Substitutions in a minibinder against an actinomycete ribonuclease P protein

The target was the protein component of ribonuclease P from Actinomycetes: MLPAPHRMRRSADFEQTVRRGARGGRTTLVVHLTTTDLGPQGPVVGLVVSRAVGNAVVRNRVKRRLRALVRDRLGDLPADARVVVRALAPAAAASSADLASDLDGGLRTARRRAAEGTTGGRGRRAPAVTS

The starting design was a 65-residue minibinder: QDVEDYLEGLSDEELKSAMQKIAKALGPEPLNSGNSAEDIRMALLNLADSYEDEVSDEEFIRIMQ

Predicted starting complex, target first:
């Protein structure tokens, strides 16, 4: 359960993050990440687990696991970050270690791509750039 | 019944109405009319999760009805 200040409750934040945010895709989830100049104090995270993941029991389990993983990483996120984590079908059968690895990788890729967009990463497709 | 199962049965117009009812009851601004039904569904799923310790899934569904 994320602390209330870190939960995404503004529709504008959700829309901007999903539609215009940088994307970090992995097997079990996709991370969407943007930054805001209207920043509250600290990162804000939204979570989407749809029917693609499974029935209600399976979806609730995936939600709880992803919430716990995100909660443990809030301190590592920029204070102006807005993040949406969207679970994919393979999340249903994934171990906690697999979800954690995919979340960390998705965050890393999304943050790198966001930084490239901020610095004017025009035309570059080099996957070896690390942020 | 959870929120995703309930939303799956709604038409596009019912999804828009549901978003308006949630916005009125809980305070987030609704998505504008230019957003797709899928955008609205995803936004409602996130809101249900973000309010889960204040509003049970049953209550969330009741607000949308």
């Amino acid at each position: 359960m994320l602390p209330a200040p870190h939960r995404m409750r503004r529709s504008a934040d959700f829309e901007q993050t999903v539609r215009r945010g940088a994307r970090g895709g992995r097997t079990t989830l996709v991370v969407h990440l943007t930054t805001t100049d209207l920043g509250p104090q600290g990162p804000v995270v939204g979570l989407v687990v749809s029917r693609a993941v499974g029935n209600a029991v399976v979806r609730n389990r995936v939600k709880r696991r992803l919430r716990a993983l995100v909660r443990d990483r809030l301190g590592d996120l920029p204070a102006d970050a807005r993040v949406v984590v969207r679970a994919l079908a393979p999340a249903a059968a994934a171990s906690s270690a697999d979800l954690a690895s995919d979340l960390d990788g998705g965050l890393r890729t999304a943050r790198r791509r966001a930084a490239e967009g901020t610095t004017g990463g025009r035309g570059r497709r080099a996957p070896a750039v690390t942020s | 019944q959870d929120v995703e199962d309930y939303l799956e049965g709604l038409s596009d117009e019912e999804l828009k109405s549901a978003m308006q009812k949630i916005a009125k009851a809980l305070g987030p601004e609704p998505l504008n009319s230019g957003n797709s039904a899928e955008d609205i569904r995803m936004a409602l799923l996130n809101l249900a999760d973000s309010y889960e310790d204040e509003v049970s899934d049953e209550e969330f569904i009741r607000i949308m009805q």

The site on the target was rich in positive charge, with Arg7, Arg9 and Arg10 in an N-terminal loop and Arg19, Arg51, Arg59, Lys63 and Arg67 on helices. It also offered nonpolar surface at helical Phe14 and Val18 and at strand residues Leu47 and Val48. The binder faced it with its first and third helices and several loop residues. All structures and binding outcomes described here were predicted from computer models of the complex, and none was measured. Each variant was made from the running best, initially the starting design, and compared with it.

The first variant combined Asn35→Tyr in a binder loop with Ala37→Ser in helix 3. Asn35 had only grazed target Glu15 and Arg19, and Ala37 had made no consistent contact. The variant ranked about the same and was not kept. Tyr35 lay against both target residues and hydrogen-bonded to Glu15, while Ser37 found no partner. The added contacts brought no evident benefit.

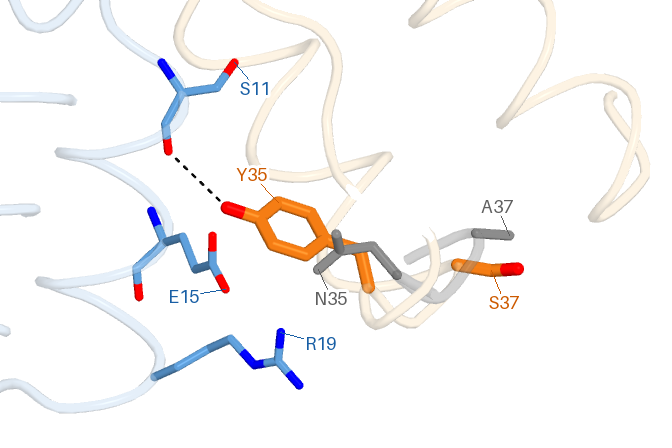
Asn35→Tyr and Ala37→Ser with target Ser11, Glu15 and Arg19, showing old side chains in gray, new ones in orange and target residues in blue. Here and below, any dashes link polar atoms that lie close in one sampled model; a bond that most other predictions lack is treated as absent in the text.

Met42→Tyr was paired with Glu52→Tyr. Met42, in helix 3, had rested on target Phe14 and Val48, and Glu52, in the following loop, had formed a salt bridge with target Arg67. This was a far poorer predicted binder, and it could not be placed reliably on the target. Crowding at position 42, loss of charge at position 52, or both may have been responsible.

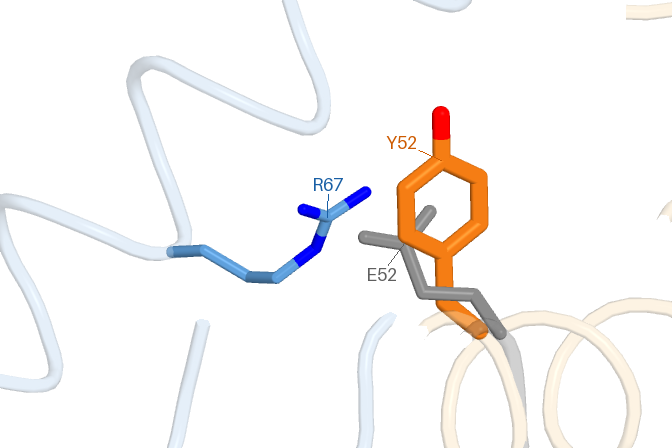
Glu52→Tyr near target Arg67, overlaid on the earlier pose.

Leu47→Trp changed a helix 3 residue of the binder that had lain against target Arg9. The mutation was predicted to be very harmful. No dependable model of the complex emerged, but the large indole ring may not have fitted where leucine met the arginine.

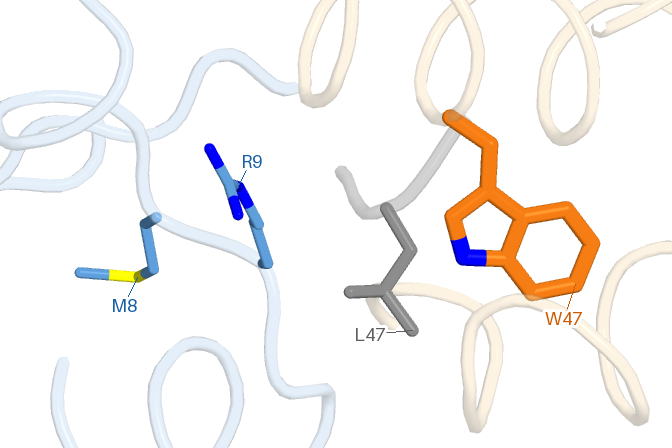
Binder Leu47→Trp beside target Met8 and Arg9.

The next variant carried Asp2→Ala and Ala43→Val. Near the binder's N-terminus, Asp2 had touched target Ala56 and paired with target Arg59, while Ala43 in helix 3 had contacted target Phe14. It ranked far worse. Val43 kept the phenylalanine contact, but Ala2 lost the salt bridge. Binder Glu4 left target Ser50 and Arg51, and binder Arg41 came close to the like charge of target Arg51. These changes probably outweighed new salt bridges from binder Glu4 and Asp39 to target Lys63 and Arg19, respectively.

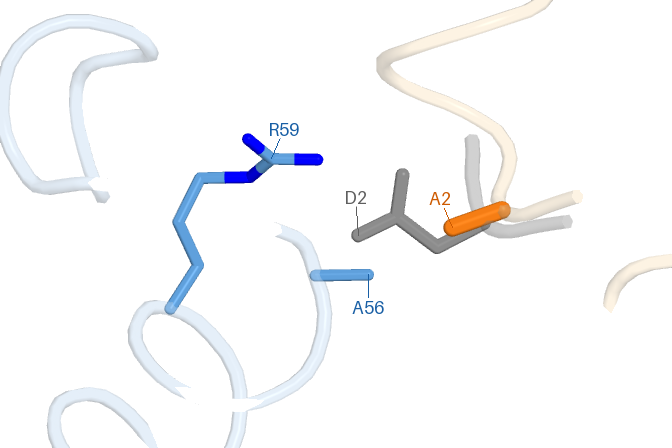
Asp2→Ala with target Ala56 and Arg59.

Glu29→Leu and Glu52→Trp replaced two loop acids. Glu29 had hydrogen-bonded with target Ser11 and Ala12, and Glu52 had paired with target Arg67. Together they gave a much poorer predicted binder with no well-defined position on the target. Neither hydrophobic replacement could reproduce a carboxylate's interactions, so either could have contributed.

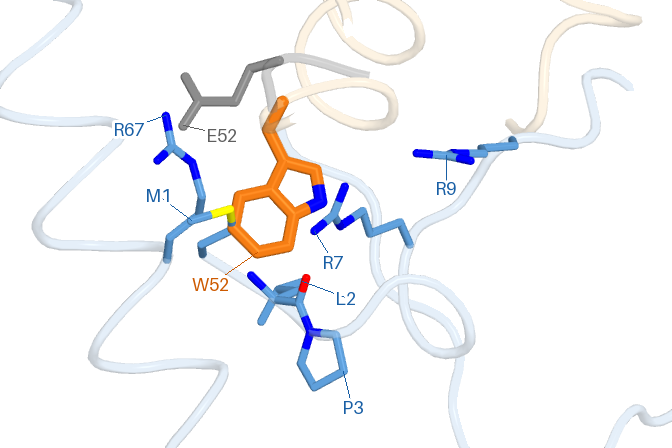
Glu52→Trp overlaid on the earlier pose, with target Met1, Arg7, Arg9 and Arg67.

Leu31→Glu came with Asp49→Ala. Loop residue Leu31 had touched target Ser11, and Asp49 in helix 3 had contacted target Leu47 and formed a salt bridge with target Arg67. The variant ranked far worse, and its binding mode was uncertain. Possible causes were the new charge at a packing position and the loss of a polar partner for the arginine.

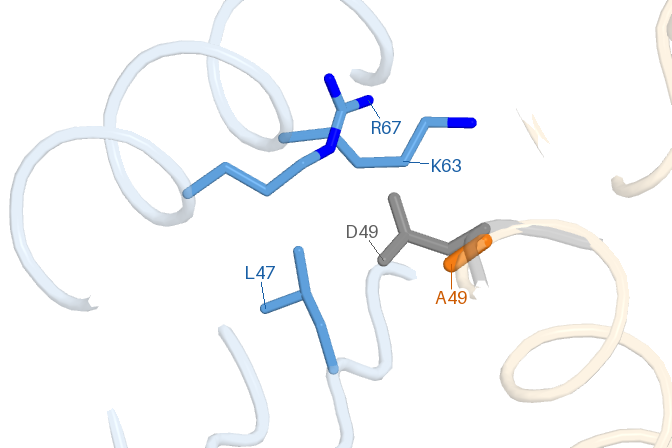
Asp49→Ala with target Leu47, Lys63 and Arg67, shown in the earlier pose.

Tyr51→Asp altered the end of helix 3, where the tyrosine had leaned on target Arg9. This single mutation was predicted to be strongly harmful and left no trustworthy pose. Although an acid might seem a natural partner for arginine, the short aspartate probably could not replace the broad packing surface of the ring.

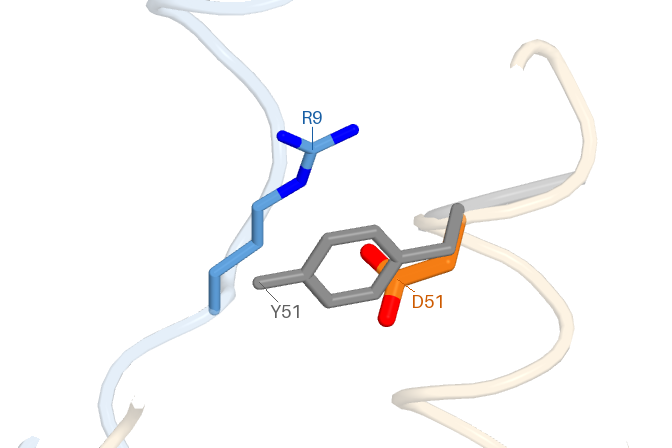
Tyr51→Asp beside target Arg9, overlaid on the earlier pose.

Asp2→Asn and Glu52→Gln exchanged two acids, the partners of target Arg59 and Arg67 respectively, for their amides. The pair ranked far worse. Both salt bridges disappeared: Asn2 only brushed the target, and Gln52 rested on target Met1. Binder Glu4 picked up target Arg59, but binder Glu29 and Leu45 lost contacts. Because side-chain shape hardly changed, the result suggested that negative charge mattered at one or both positions.

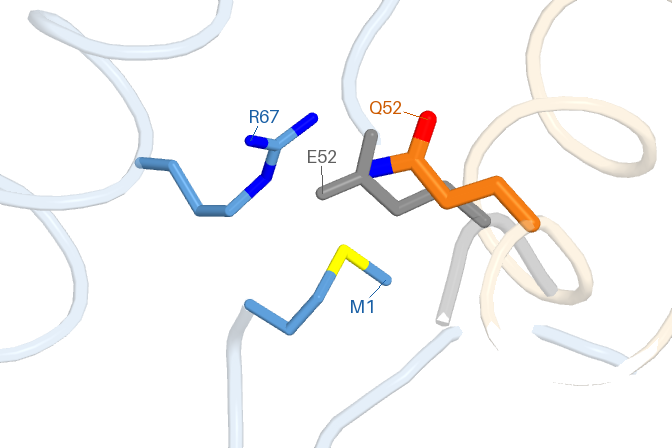
Glu52→Gln with target Met1 and Arg67.

Tyr51→Met and Glu54→Lys both concerned target Arg9, which Tyr51 had packed against and loop residue Glu54 had held in a salt bridge. The outcome was a far poorer predicted binder whose contacts could not be assigned with confidence. Methionine lacked the flat ring, and lysine may have been repelled by the arginine.

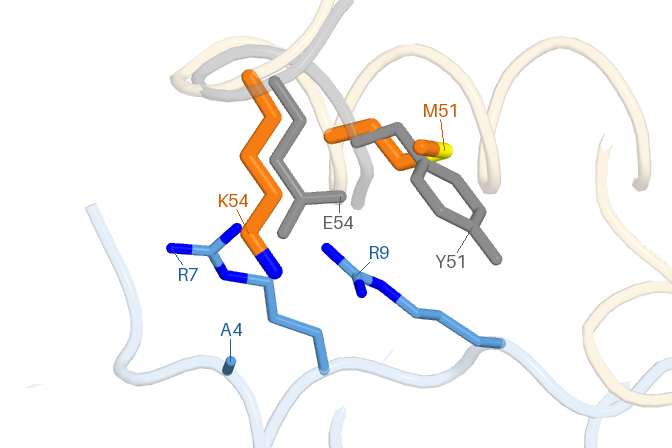
Tyr51→Met and Glu54→Lys in the earlier pose, with target Ala4, Arg7 and Arg9.

Glu54→Ile changed only the acidic partner of target Arg9. It ranked far worse, with no reliable placement. Since isoleucine added no positive charge, losing the salt bridge may have been enough to unsettle the modeled interface.

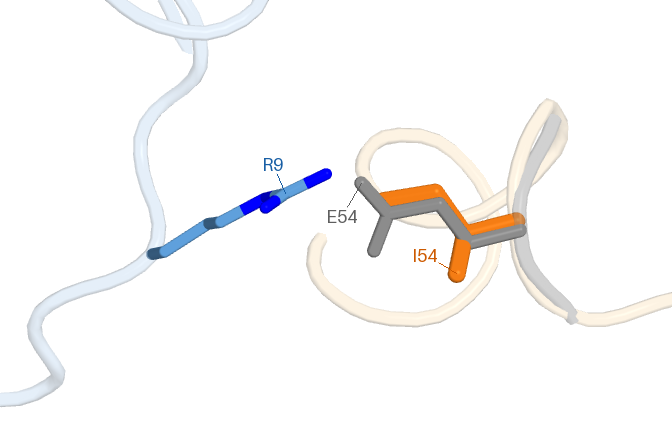
Glu54→Ile near target Arg9, overlaid on the earlier pose.

Asp39→Phe and Leu45→Asn were both in helix 3, where Asp39 had made marginal contact with target Phe14 and Arg19 and Leu45 had sat against target Ser50. The combination was predicted to be very harmful. Phe39 spread across target Phe14, Glu15, Val18 and Arg19, but Asn45 made no lasting contact. The binder shifted, and its Glu4 and Glu8 lost their polar bonds to target Arg51. Either the bulky ring or the missing leucine could have displaced it.

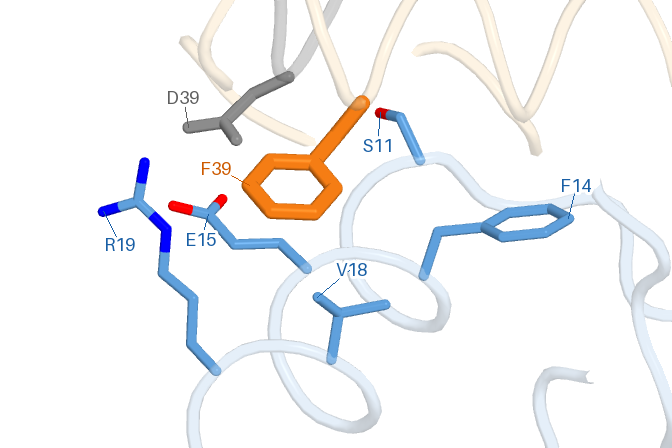
Asp39→Phe with target Ser11, Phe14, Glu15, Val18 and Arg19.

Tyr51→Asp was then combined with Asp53→Trp. Tyr51 had contacted target Arg9, while loop residue Asp53 had touched target Met1 and paired with target Arg7. This variant ranked far worse and yielded no credible complex. Tyr51→Asp had done the same alone, so little could be inferred about position 53.

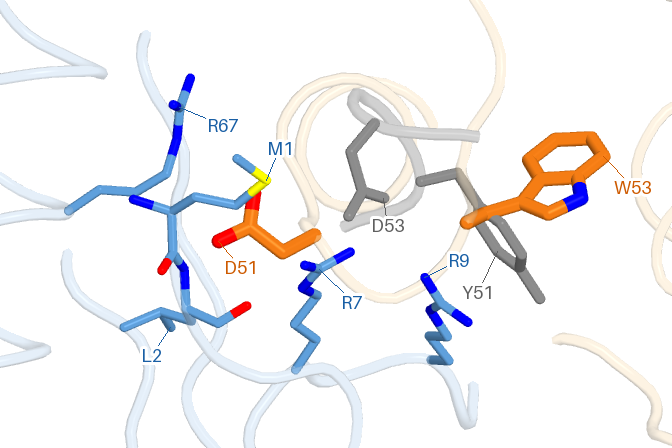
Tyr51→Asp and Asp53→Trp in the earlier pose, with target Met1, Arg7, Arg9 and Arg67.

Leu47→Asp put an acid where the binder's leucine had met target Arg9. It produced a much poorer predicted binder of uncertain orientation. Taken with the tryptophan result, this suggested that the position called for a nonpolar side chain of moderate size, for which complementary charge was no substitute.

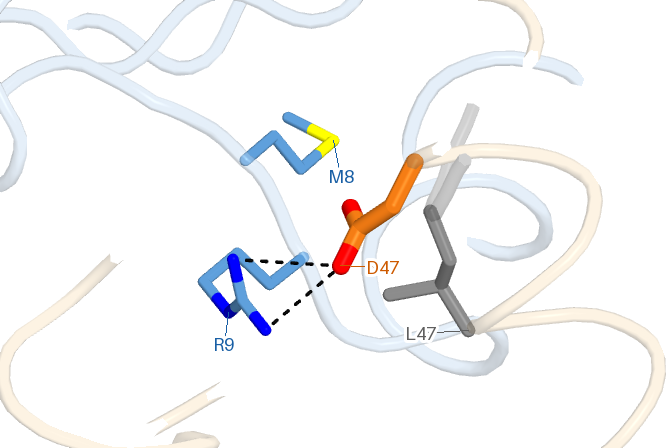
Binder Leu47→Asp beside target Met8 and Arg9.

Glu52→Arg reversed the charge of the loop residue paired with target Arg67. The reversal was predicted to be severely harmful, and the binder had no settled position. Repulsion had probably replaced attraction, in keeping with the poor ranking of every other variant that removed Glu52.

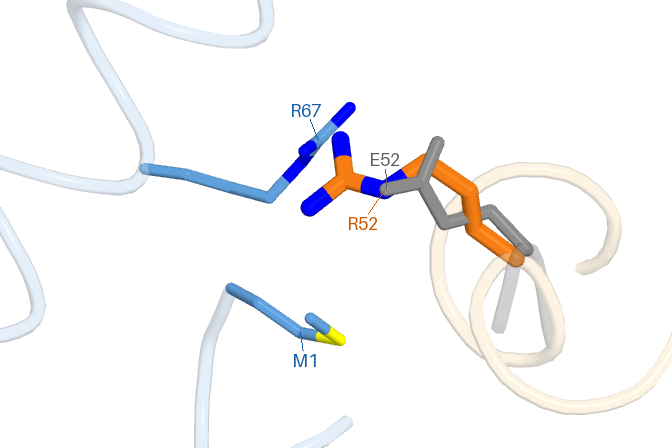
Glu52→Arg with target Met1 and Arg67, overlaid on the earlier pose.

Ala43→Tyr enlarged the small helix 3 residue that had touched target Phe14. The variant ranked better and became the running best. Tyr43 contacted target Ser11 as well as Phe14, and binder Ser50 gained a hydrogen bond to target Arg9. In exchange, Ser50 stopped packing against target Arg7, and binder Glu29 lost some contact with target Ser11 and Ala12. The aromatic ring probably covered surface that neither alanine nor the earlier valine could reach.

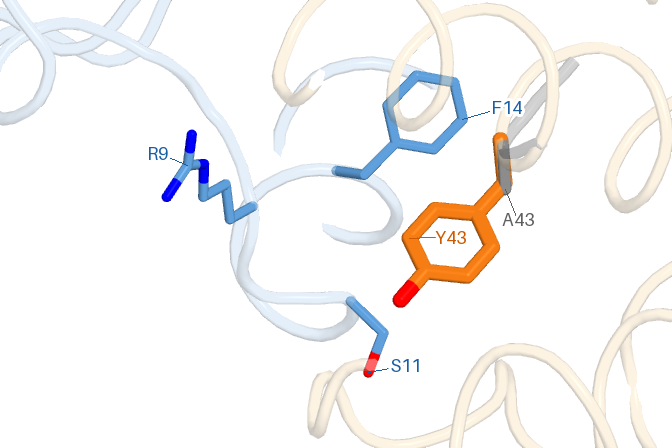
Ala43→Tyr with target Arg9, Ser11 and Phe14.

Glu4→Ala and Asp49→Ser were made on the Tyr43 design. Glu4, in helix 1, had lain against target Ser50, Arg51 and Arg59 and hydrogen-bonded to the Arg51 backbone. Asp49 had touched target Leu47 and Lys63 and paired with target Arg67. The result was a better predicted binder, and both mutations were carried forward. Ala4 retained only the Arg59 contact, Ser49 hydrogen-bonded to Arg67, and binder Asp5 gained a salt bridge with target Arg51. Trimming position 4 may have let the neighboring acid engage, while serine, unlike the earlier alanine at 49, preserved a polar side-chain contact. The two contributions could not be separated.

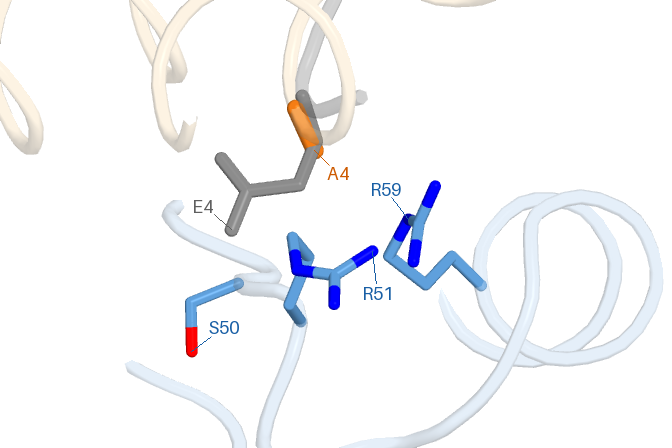
Glu4→Ala with target Ser50, Arg51 and Arg59.

Pro28→Ile, in a loop, was joined by Asp39→Ile. Pro28 had scarcely reached target Arg9, and Asp39 had only skimmed target Phe14 and Arg19. The pair was predicted to be helpful and entered the running best. Ile28 remained peripheral, whereas Ile39 settled against target Arg19. Binder Met42 added contacts with target Val18 and Arg86, and binder Tyr43 with target Arg10. Closer packing along helix 3 was a plausible explanation, although neither mutation was tested alone.

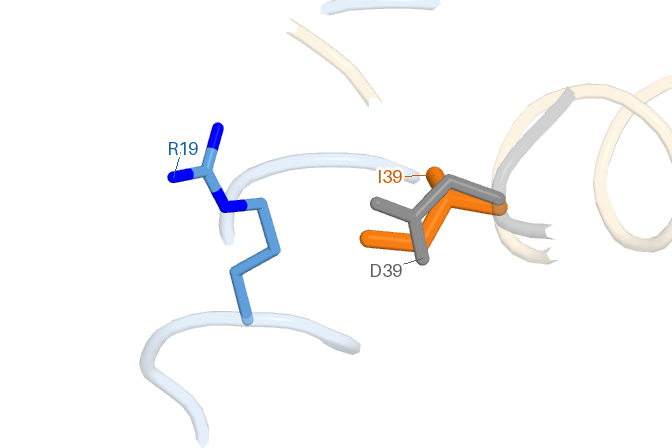
Asp39→Ile beside target Arg19.

Ala4→Val and Asp5→Asn changed adjacent helix 1 residues. Ala4 had touched target Arg59, and Asp5 had formed salt bridges with target Arg51 and Arg59. The combination was predicted to be harmless but no improvement, so the running best stood. Val4 contacted target Ser50, Arg51 and Arg59, while Asn5 lost both bridges. The extra packing may have compensated, along with new salt bridges from binder Glu8 to target Arg51 and from binder Glu54 to target Arg7.

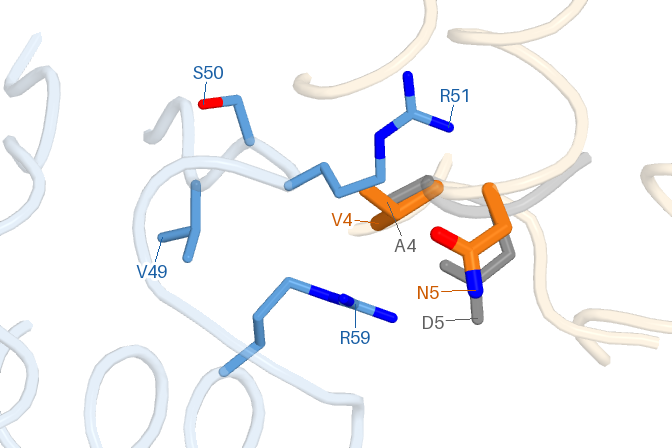
Ala4→Val and Asp5→Asn with target Val49, Ser50, Arg51 and Arg59.

The best design overall carried Glu4→Ala, Pro28→Ile, Asp39→Ile, Ala43→Tyr and Asp49→Ser. It ranked far better than the start, and its interface was predicted with confidence. Its sequence was: QDVADYLEGLSDEELKSAMQKIAKALGIEPLNSGNSAEIIRMYLLNLASSYEDEVSDEEFIRIMQ

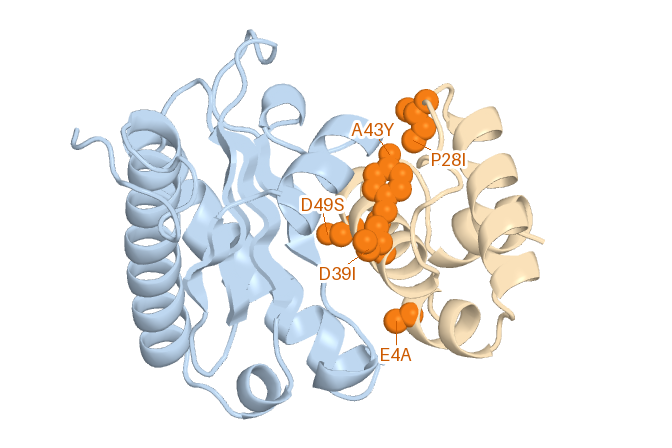
The whole final complex, with the target in pale blue, the binder in pale orange and side chains that differ from the start as orange spheres.

Overall, the predictions favored a binder that packed helix 3 closely against the target and followed it with an acidic loop. Single mutations supported tyrosine at binder position 43, against target Ser11 and Phe14, and a medium-sized hydrophobe at 47 and tyrosine at 51, both against target Arg9. They also supported acids at 52 and 54, facing target Arg67 and Arg9. Evidence for binder Met42, Leu45 and Ile39 as packing residues, and for Asp2 opposite target Arg59, came only from paired mutations. In the final model, binder Asp53 paired with target Arg7, and binder Asn46 and Ser50, which were never varied, supplied hydrogen bonds.

The predictions disfavored replacing the packing residues at binder positions 47 and 51 with aspartate, placing tryptophan at 47, and removing or reversing the charge at 52 or 54. Yet the basic target did not call for acids everywhere, since the best design had a small nonpolar residue at 4, isoleucine at 39 and serine at 49 in place of three of them. The favored surface offered the target's arginines nonpolar and aromatic side chains to lie against, together with well-placed carboxylates to pair with.